Designing a minibinder against methionyl-tRNA formyltransferase

The target is methionyl-tRNA formyltransferase from Pseudomonas aeruginosa.

Target sequence: MVEAIAGLVAGTLHGEVQDDALATYAHKLNKDEARLDWSRPAVELERQVRAFTPWPVCHTSLADAPLKVLGASLGQGSGAPGTILEASRDGLLVACGEGALRLTRLQVPGGKPLAFADLYNSRREQFATGQVLGQ

Starting binder: HVDDKEYMQMNIRFRAAYDILEALKGTKYFKEVEKLYDEASVLNFEIWIIYEYLLKNPDDKKKFKKYKKYIKEMKKVLEKMAKIYLEYEKNQ

Co-folded model of the target and the binder:
């Protein structure tokens, strides 16, 4: 998938050749790569969220509903991977394989991207401590 | 006004730079490429904000110049990441 990745990233090709290489790379991306794997370390997931925002956007699931994850920061905590450790105006704290990731900007189905503080105010029953993401 | 193609291609290039970061994990090159990745991620965020503003305010020449400046800075950072990856490949 990452054939000649250095040239692609550097933009050393020009015009239509560069355009075609970028389009080919984008079309070959596996959508499952954007699914957050909560068994990974929080630092790696935080990097991934940054790389995938605003395109193609990381995602996970909660109670069988998809969630897009557009912003996150490192948090403190531990637990079984994917477990909600805390839900507050400061974010949705989720246990990872190592450490915890605080989700700060999410998009629920049918909604627009929101800071988690806003989702917490309007939908807090949907984000309860002990629930598990990515099931 | 902004060039949607240029913006989308920069998003794809930054996403591909994440592949470089992941490929170098565990190598002696990781700390340097991670610093560059952090720089690129700050620029990516700033470019996103300015791009969204310019969609609503296409005639703001000051913001357009800032957008183009950040795009140019991003290209330089991405070139540095690519060079590190090429050095890694050369020494395998």
């Amino acid at each position: 998938m990452v054939e000649a990745i250095a040239g692609l990233v550097a933009g050393t090709l020009h015009g239509e050749v560069q355009d075609d290489a970028l389009a080919t790379y984008a079309h070959k991306l596996n959508k499952d790569e954007a699914r957050l794997d909560w068994s990974r370390p929080a630092v790696e997931l935080e990097r991934q969220v940054r790389a995938f925002t605003p395109w193609p956007v990381c995602h996970t699931s909660l109670a069988d509903a998809p969630l897009k994850v557009l912003g996150a920061s490192l948090g403190q905590g531990s637990g079984a991977p994917g477990t909600i450790l805390e839900a507050s105006r400061d974010g949705l704290l989720v246990a990872c394989g190592e450490g915890a990731l605080r989700l700060t900007r999410l998009q629920v189905p049918g909604g627009k991207p929101l800071a988690f503080a806003d989702l917490y105010n309007s939908r807090r029953e949907q984000f309860a401590t002990g629930q598990v993401l990515g099931q | 006004h902004v060039d949607d193609k240029e913006y989308m291609q920069m998003n794809i290039r930054f996403r591909a730079a994440y592949d470089i970061l992941e490929a170098l994990k565990g190598t002696k090159y990781f700390k340097e490429v991670e610093k560059l990745y952090d720089e690129a991620s700050v620029l990516n965020f700033e470019i996103w904000i300015i791009y969204e503003y310019l969609l609503k305010n296409p005639d703001d020449k000051k913001k357009f110049k800032k957008y183009k400046k950040y795009i140019k800075e991003m290209k330089k950072v991405l070139e540095k990441m690519a060079k590190i990856y090429l050095e890694y490949e050369k020494n395998q």

Every structure and effect here is predicted, and none rests on a binding measurement.

We begin with the starting binder as our baseline and change phenylalanine 14 to methionine, in its first helix, where the ring rests on the target's Ala51. The mutant ranks worse. It cannot be placed reliably on the target, perhaps because a flexible chain covers that small patch less well than a ring.

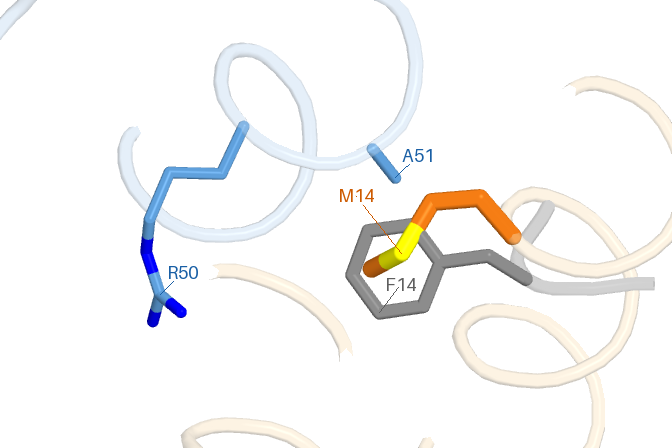
Phenylalanine 14 to methionine near target Arg50 and Ala51, with the old side chain gray, the new one orange and target residues blue. Here and below, any dashes link polar atoms that lie close in one sampled model; the text counts only contacts that most of the models share.

Next we combine arginine 13 to glutamate, tyrosine 37 to tryptophan, serine 41 to phenylalanine and leucine 86 to tyrosine. Arg13 hydrogen-bonds to the target's backbone at Val9 and Ala10, Tyr37 does so at Arg47 and Ala51, Ser41 bonds to target Arg50, and Leu86 touches target Ala6. Predicted affinity is lower. The binding mode becomes uncertain; crowding near the target's Arg50 is plausible, but we cannot single out one change.

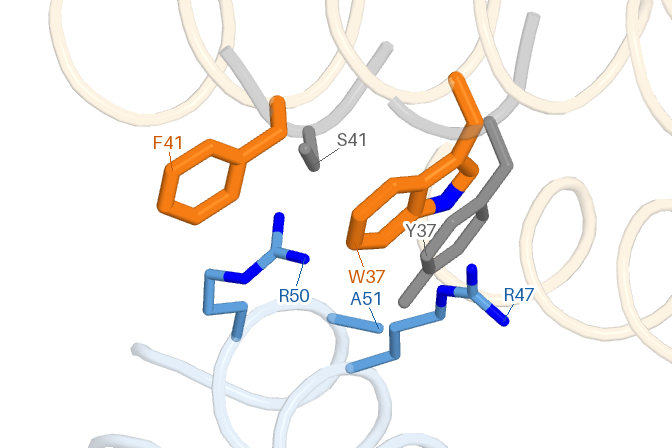
Tyrosine 37 to tryptophan and serine 41 to phenylalanine, with target Arg47, Arg50 and Ala51.

Now take isoleucine 12 to leucine, alanine 16 to proline, alanine 82 to leucine and leucine 86 to aspartate. Ile12 sits among the target's Leu22, Tyr25, Ala26 and Trp55, Ala16 meets its Tyr25, and Ala82 and Leu86 share its Ala6. This is a predicted loss. No dependable arrangement emerges. Proline, which disrupts helices, is one suspect among the four.

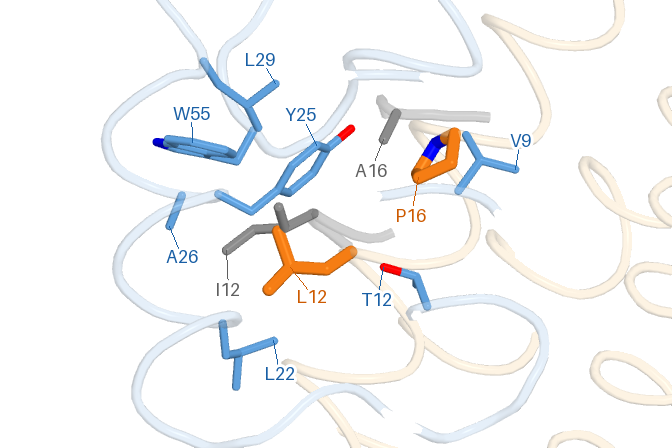
Isoleucine 12 to leucine and alanine 16 to proline, with target residues including Leu22, Tyr25 and Trp55.

Another mutant carries tyrosine 18 to tryptophan, phenylalanine 30 to aspartate, glutamate 34 to tyrosine and leucine 78 to phenylalanine. Tyr18 lies against the target's Arg47, Gln48, Ala51 and Phe52. Phe30 touches that same arginine, Glu34 forms a salt bridge with it, and Leu78 meets target Val9. The set ranks worse. Its position is unresolved, possibly because so much around the target's Arg47 changes at once.

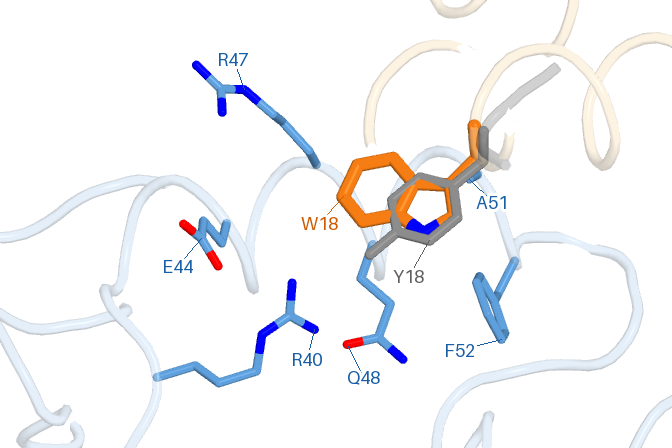
Tyrosine 18 to tryptophan, laid onto the baseline's pose, near target Arg47, Gln48, Ala51 and Phe52.

Consider asparagine 11 to lysine, arginine 15 to glutamine, phenylalanine 30 to leucine and asparagine 44 to proline. Asn11 grazes the target's Pro54 and Trp55, while Arg15 lies against its Tyr25, Leu29, Phe52 and Trp55 and pairs with its Glu33. Phe30 touches target Arg47, and Asn44 bonds to the backbone of target Thr53. The ranking is essentially unchanged, and the baseline stays. Positions 15, 30 and 44 largely let go, but Lys11 bonds to the target's backbone at Ala51 and Trp55, which may compensate.

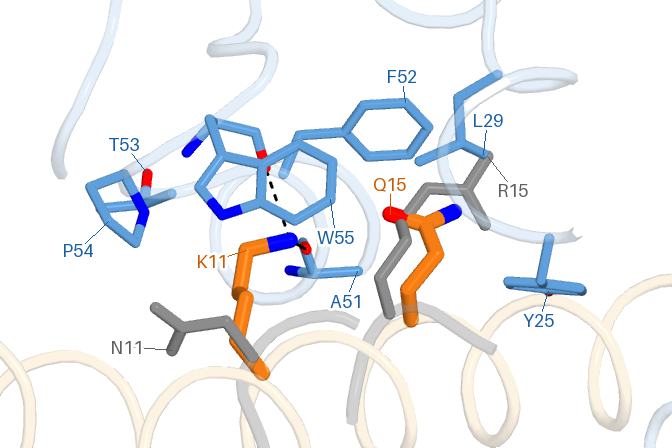
Arginine 15 to glutamine and asparagine 11 to lysine, with target residues including Tyr25, Ala51 and Trp55.

In the second helix we try serine 41 to alanine, where the serine hydrogen-bonds to the target's Arg50. This ranks better and becomes the baseline. Alanine still touches the arginine, and the binder's Asn44 gains a bond to its backbone. The serine's exposed hydrogen bond was probably worth little, and alanine suits a helix.

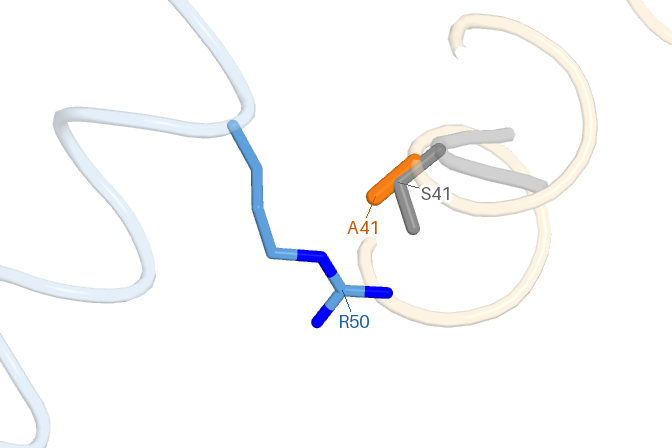
Serine 41 to alanine beside target Arg50.

One turn away comes tyrosine 37 to phenylalanine. The tyrosine touches the target's Arg47 and Ala51 and hydrogen-bonds to their backbone. The predicted gain is large, and we carry it forward. The ring keeps both neighbors without those bonds, and the binder's Leu21 now reaches target Arg47. Perhaps burying the hydroxyl cost more than its bonds repaid.

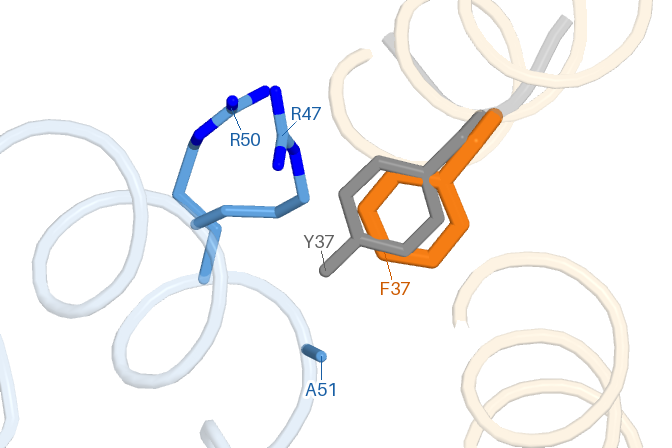
Tyrosine 37 to phenylalanine, with target Arg47, Arg50 and Ala51.

In the third helix we change valine 77 to isoleucine, at a position with no lasting target contact. Predicted affinity holds level, so we keep valine. Isoleucine also stays clear of the target, which likely explains the indifference.

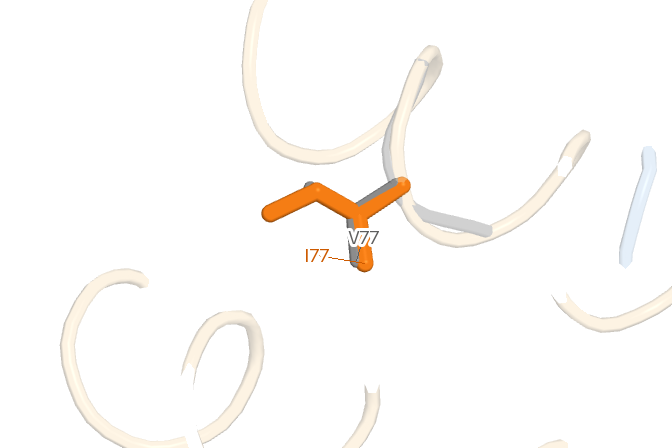
Valine 77 to isoleucine, with no target residue close enough to be drawn.

Nearby is glutamate 79 to aspartate, where the glutamate leans on the target's Ala10. The change is predicted to destabilize the complex. Aspartate meets target Leu13 instead, and the binder's Arg13 and Arg15 lose hydrogen bonds. The shorter side chain may shift how the helices sit.

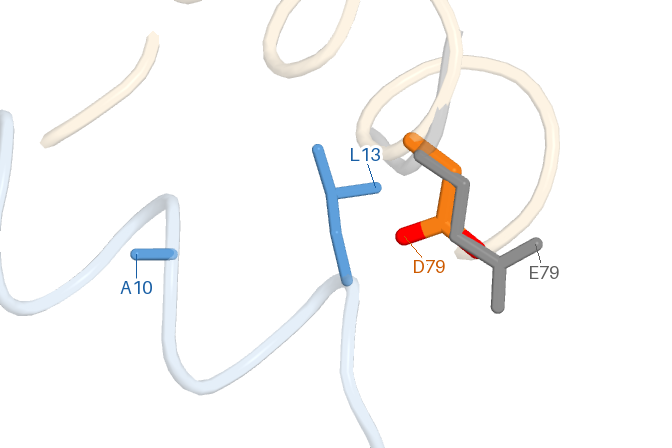
Glutamate 79 to aspartate, with target Ala10 and Leu13.

Back in the first helix, we test asparagine 11 to methionine, against the target's Trp55. The mutant ranks about the same and is set aside. Methionine touches target Pro54 as well, but that extra nonpolar contact apparently adds little.

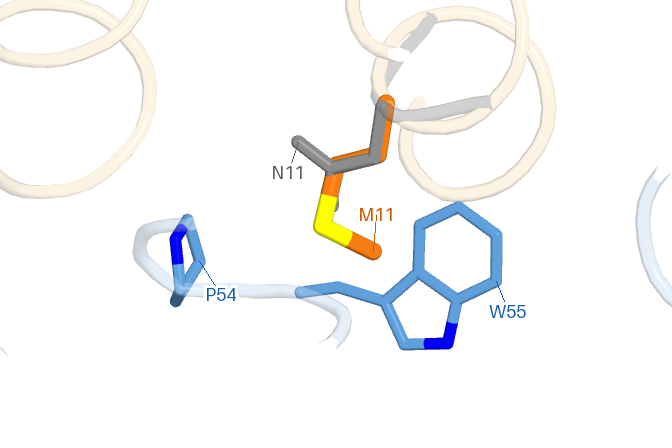
Asparagine 11 to methionine, with target Pro54 and Trp55.

What about tyrosine 85 to phenylalanine, where the ring covers the target's Ile5? We see neither a predicted gain nor a loss, and tyrosine stays. Phenylalanine keeps the contact, so this hydroxyl seems to matter little.

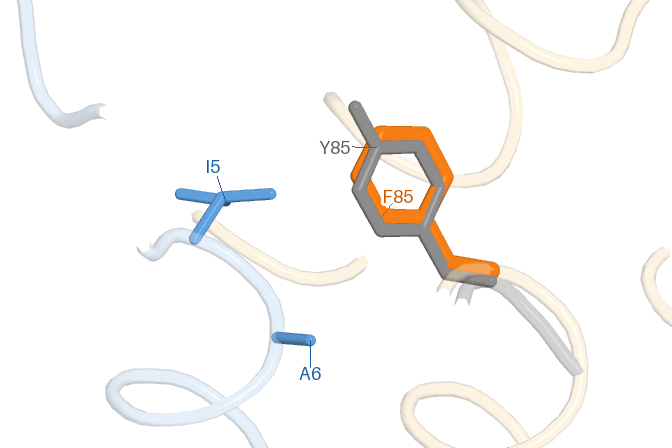
Tyrosine 85 to phenylalanine, with target Ile5 and Ala6.

We then combine isoleucine 12 to asparagine, arginine 15 to lysine, tryptophan 48 to phenylalanine and alanine 82 to leucine. Ile12 and Arg15 both contact the target's Trp55, Trp48 covers its Thr53 and Pro54, and Ala82 faces its Ala6 and Ala10. Predicted affinity is far lower. The binder has no well-defined placement. A polar asparagine in a greasy patch could be responsible, though any of the other changes may contribute.

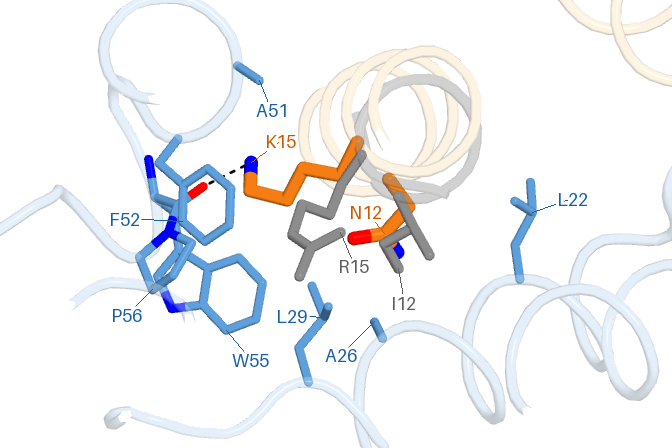
Arginine 15 to lysine and isoleucine 12 to asparagine, with target residues including Leu22, Phe52 and Trp55.

Now comes arginine 13 to tyrosine. The arginine touches the target's Leu22 and bonds to its backbone at Val9 and Ala10. This one ranks worse. Tyrosine keeps Leu22, meets target Val9 and bonds to target Thr12, but the binder's Arg15 and Ile20 lose contacts. The rigid ring may nudge the whole helix out of place.

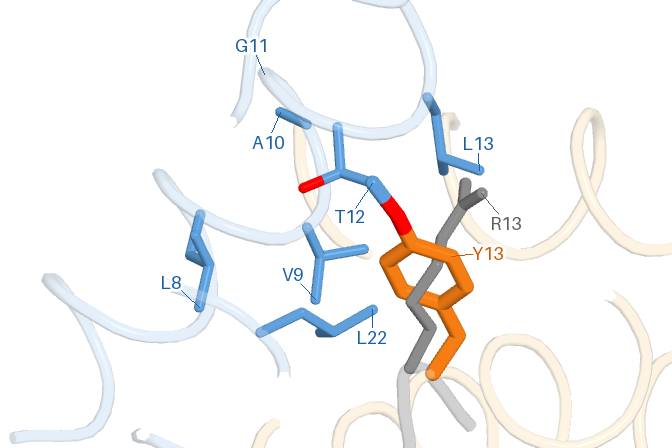
Arginine 13 to tyrosine, with target residues including Val9, Thr12 and Leu22.

The next mutant has alanine 17 to isoleucine, glutamate 22 to glutamine, phenylalanine 45 to leucine and phenylalanine 64 to tyrosine. Ala17 brushes the target's Val9, Glu22 forms a salt bridge with its Arg40, and neither phenylalanine has a steady target contact. The combination is predicted to stabilize the complex, and all four changes enter the baseline. Gln22 only skims target Arg40 and Arg47, and the other three make no lasting contact with the target. The contacts do not explain this result.

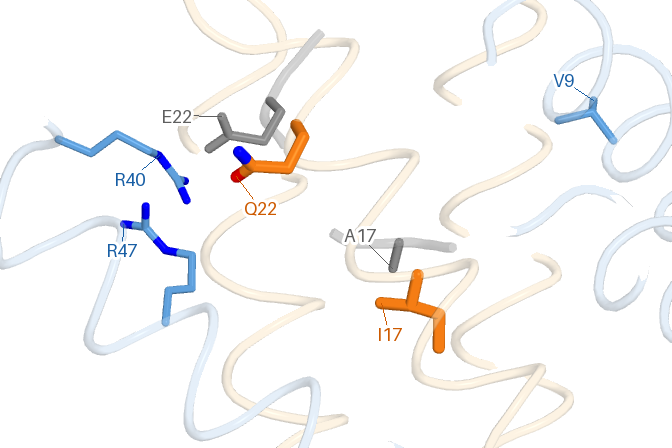
Glutamate 22 to glutamine and alanine 17 to isoleucine, with target Val9, Arg40 and Arg47.

On this baseline we try phenylalanine 37 to tyrosine, where the ring sits on the target's Arg47 and Ala51. The mutant ranks far worse. The backbone hydrogen bonds return, while the binder's Asn11 and Ile12 lose contacts. Again, the hydroxyl seems costly to accommodate.

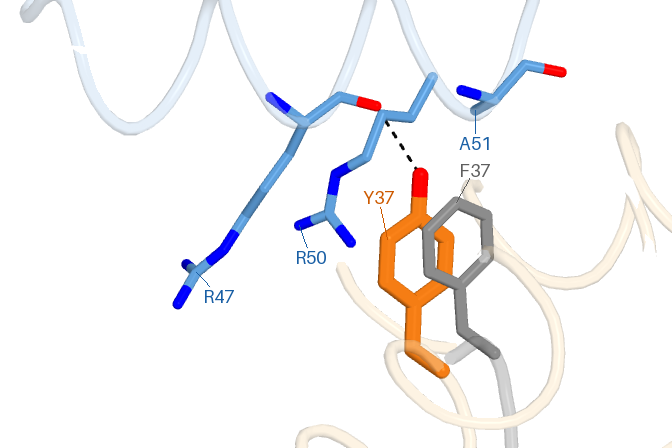
Phenylalanine 37 to tyrosine, with target Arg47, Arg50 and Ala51.

We also try phenylalanine 37 to leucine, against the same two target residues. The result is a predicted loss. Leucine keeps Arg47 but misses Ala51, suggesting that the site needs a ring's reach as well as nonpolar character.

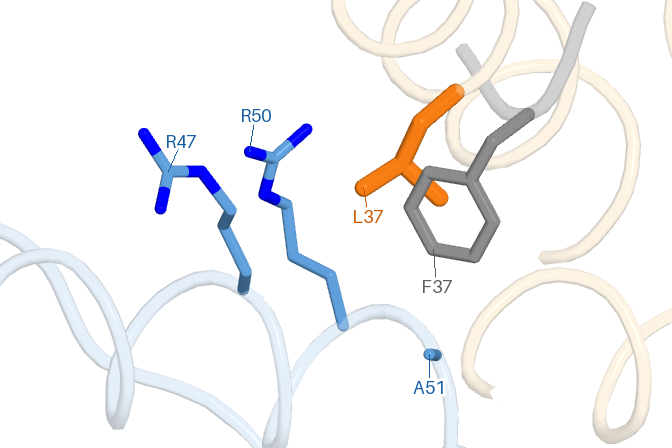
Phenylalanine 37 to leucine, with target Arg47, Arg50 and Ala51.

The best design overall therefore carries Ile17, Gln22, Phe37, Ala41, Leu45 and Tyr64. It ranks far better than the start, with a confidently predicted interface.

Final binder: HVDDKEYMQMNIRFRAIYDILQALKGTKYFKEVEKLFDEAAVLNLEIWIIYEYLLKNPDDKKKYKKYKKYIKEMKKVLEKMAKIYLEYEKNQ

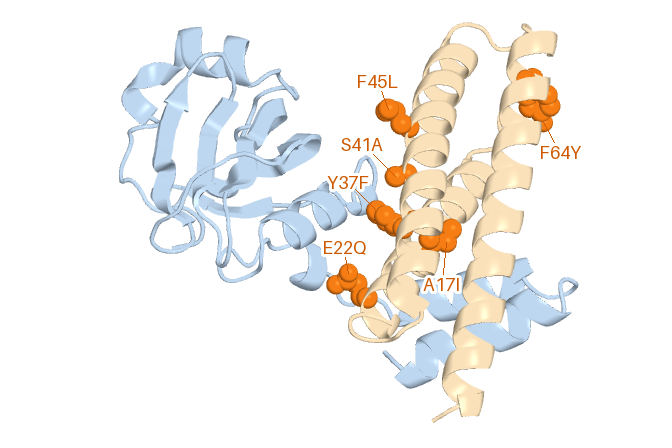
The final complex, with the target pale blue, the binder pale orange and side chains that differ from the start as orange spheres.

So what does this target want? The predictions favor nonpolar rings around its Ala51: phenylalanine at binder position 37, ahead of both tyrosine and leucine, and at 14, ahead of methionine. They prefer alanine to serine at binder position 41, beside target Arg50, and favor keeping the binder's Arg13 and Glu79.

The modelled interface also uses the binder's Ile12 against target Leu22 and Trp55, its Tyr18 against Phe52, and its Trp48 against Pro54. Binder Arg15, Glu34 and Asp38 pair with target Glu33, Arg47 and Arg50, respectively. None of these binder residues was changed alone, so their individual importance is uncertain. Binder positions 11, 77 and 85 tolerate the substitutions tried. Above all, the predictions argue against a hydroxyl on the ring at position 37, even though it forms hydrogen bonds.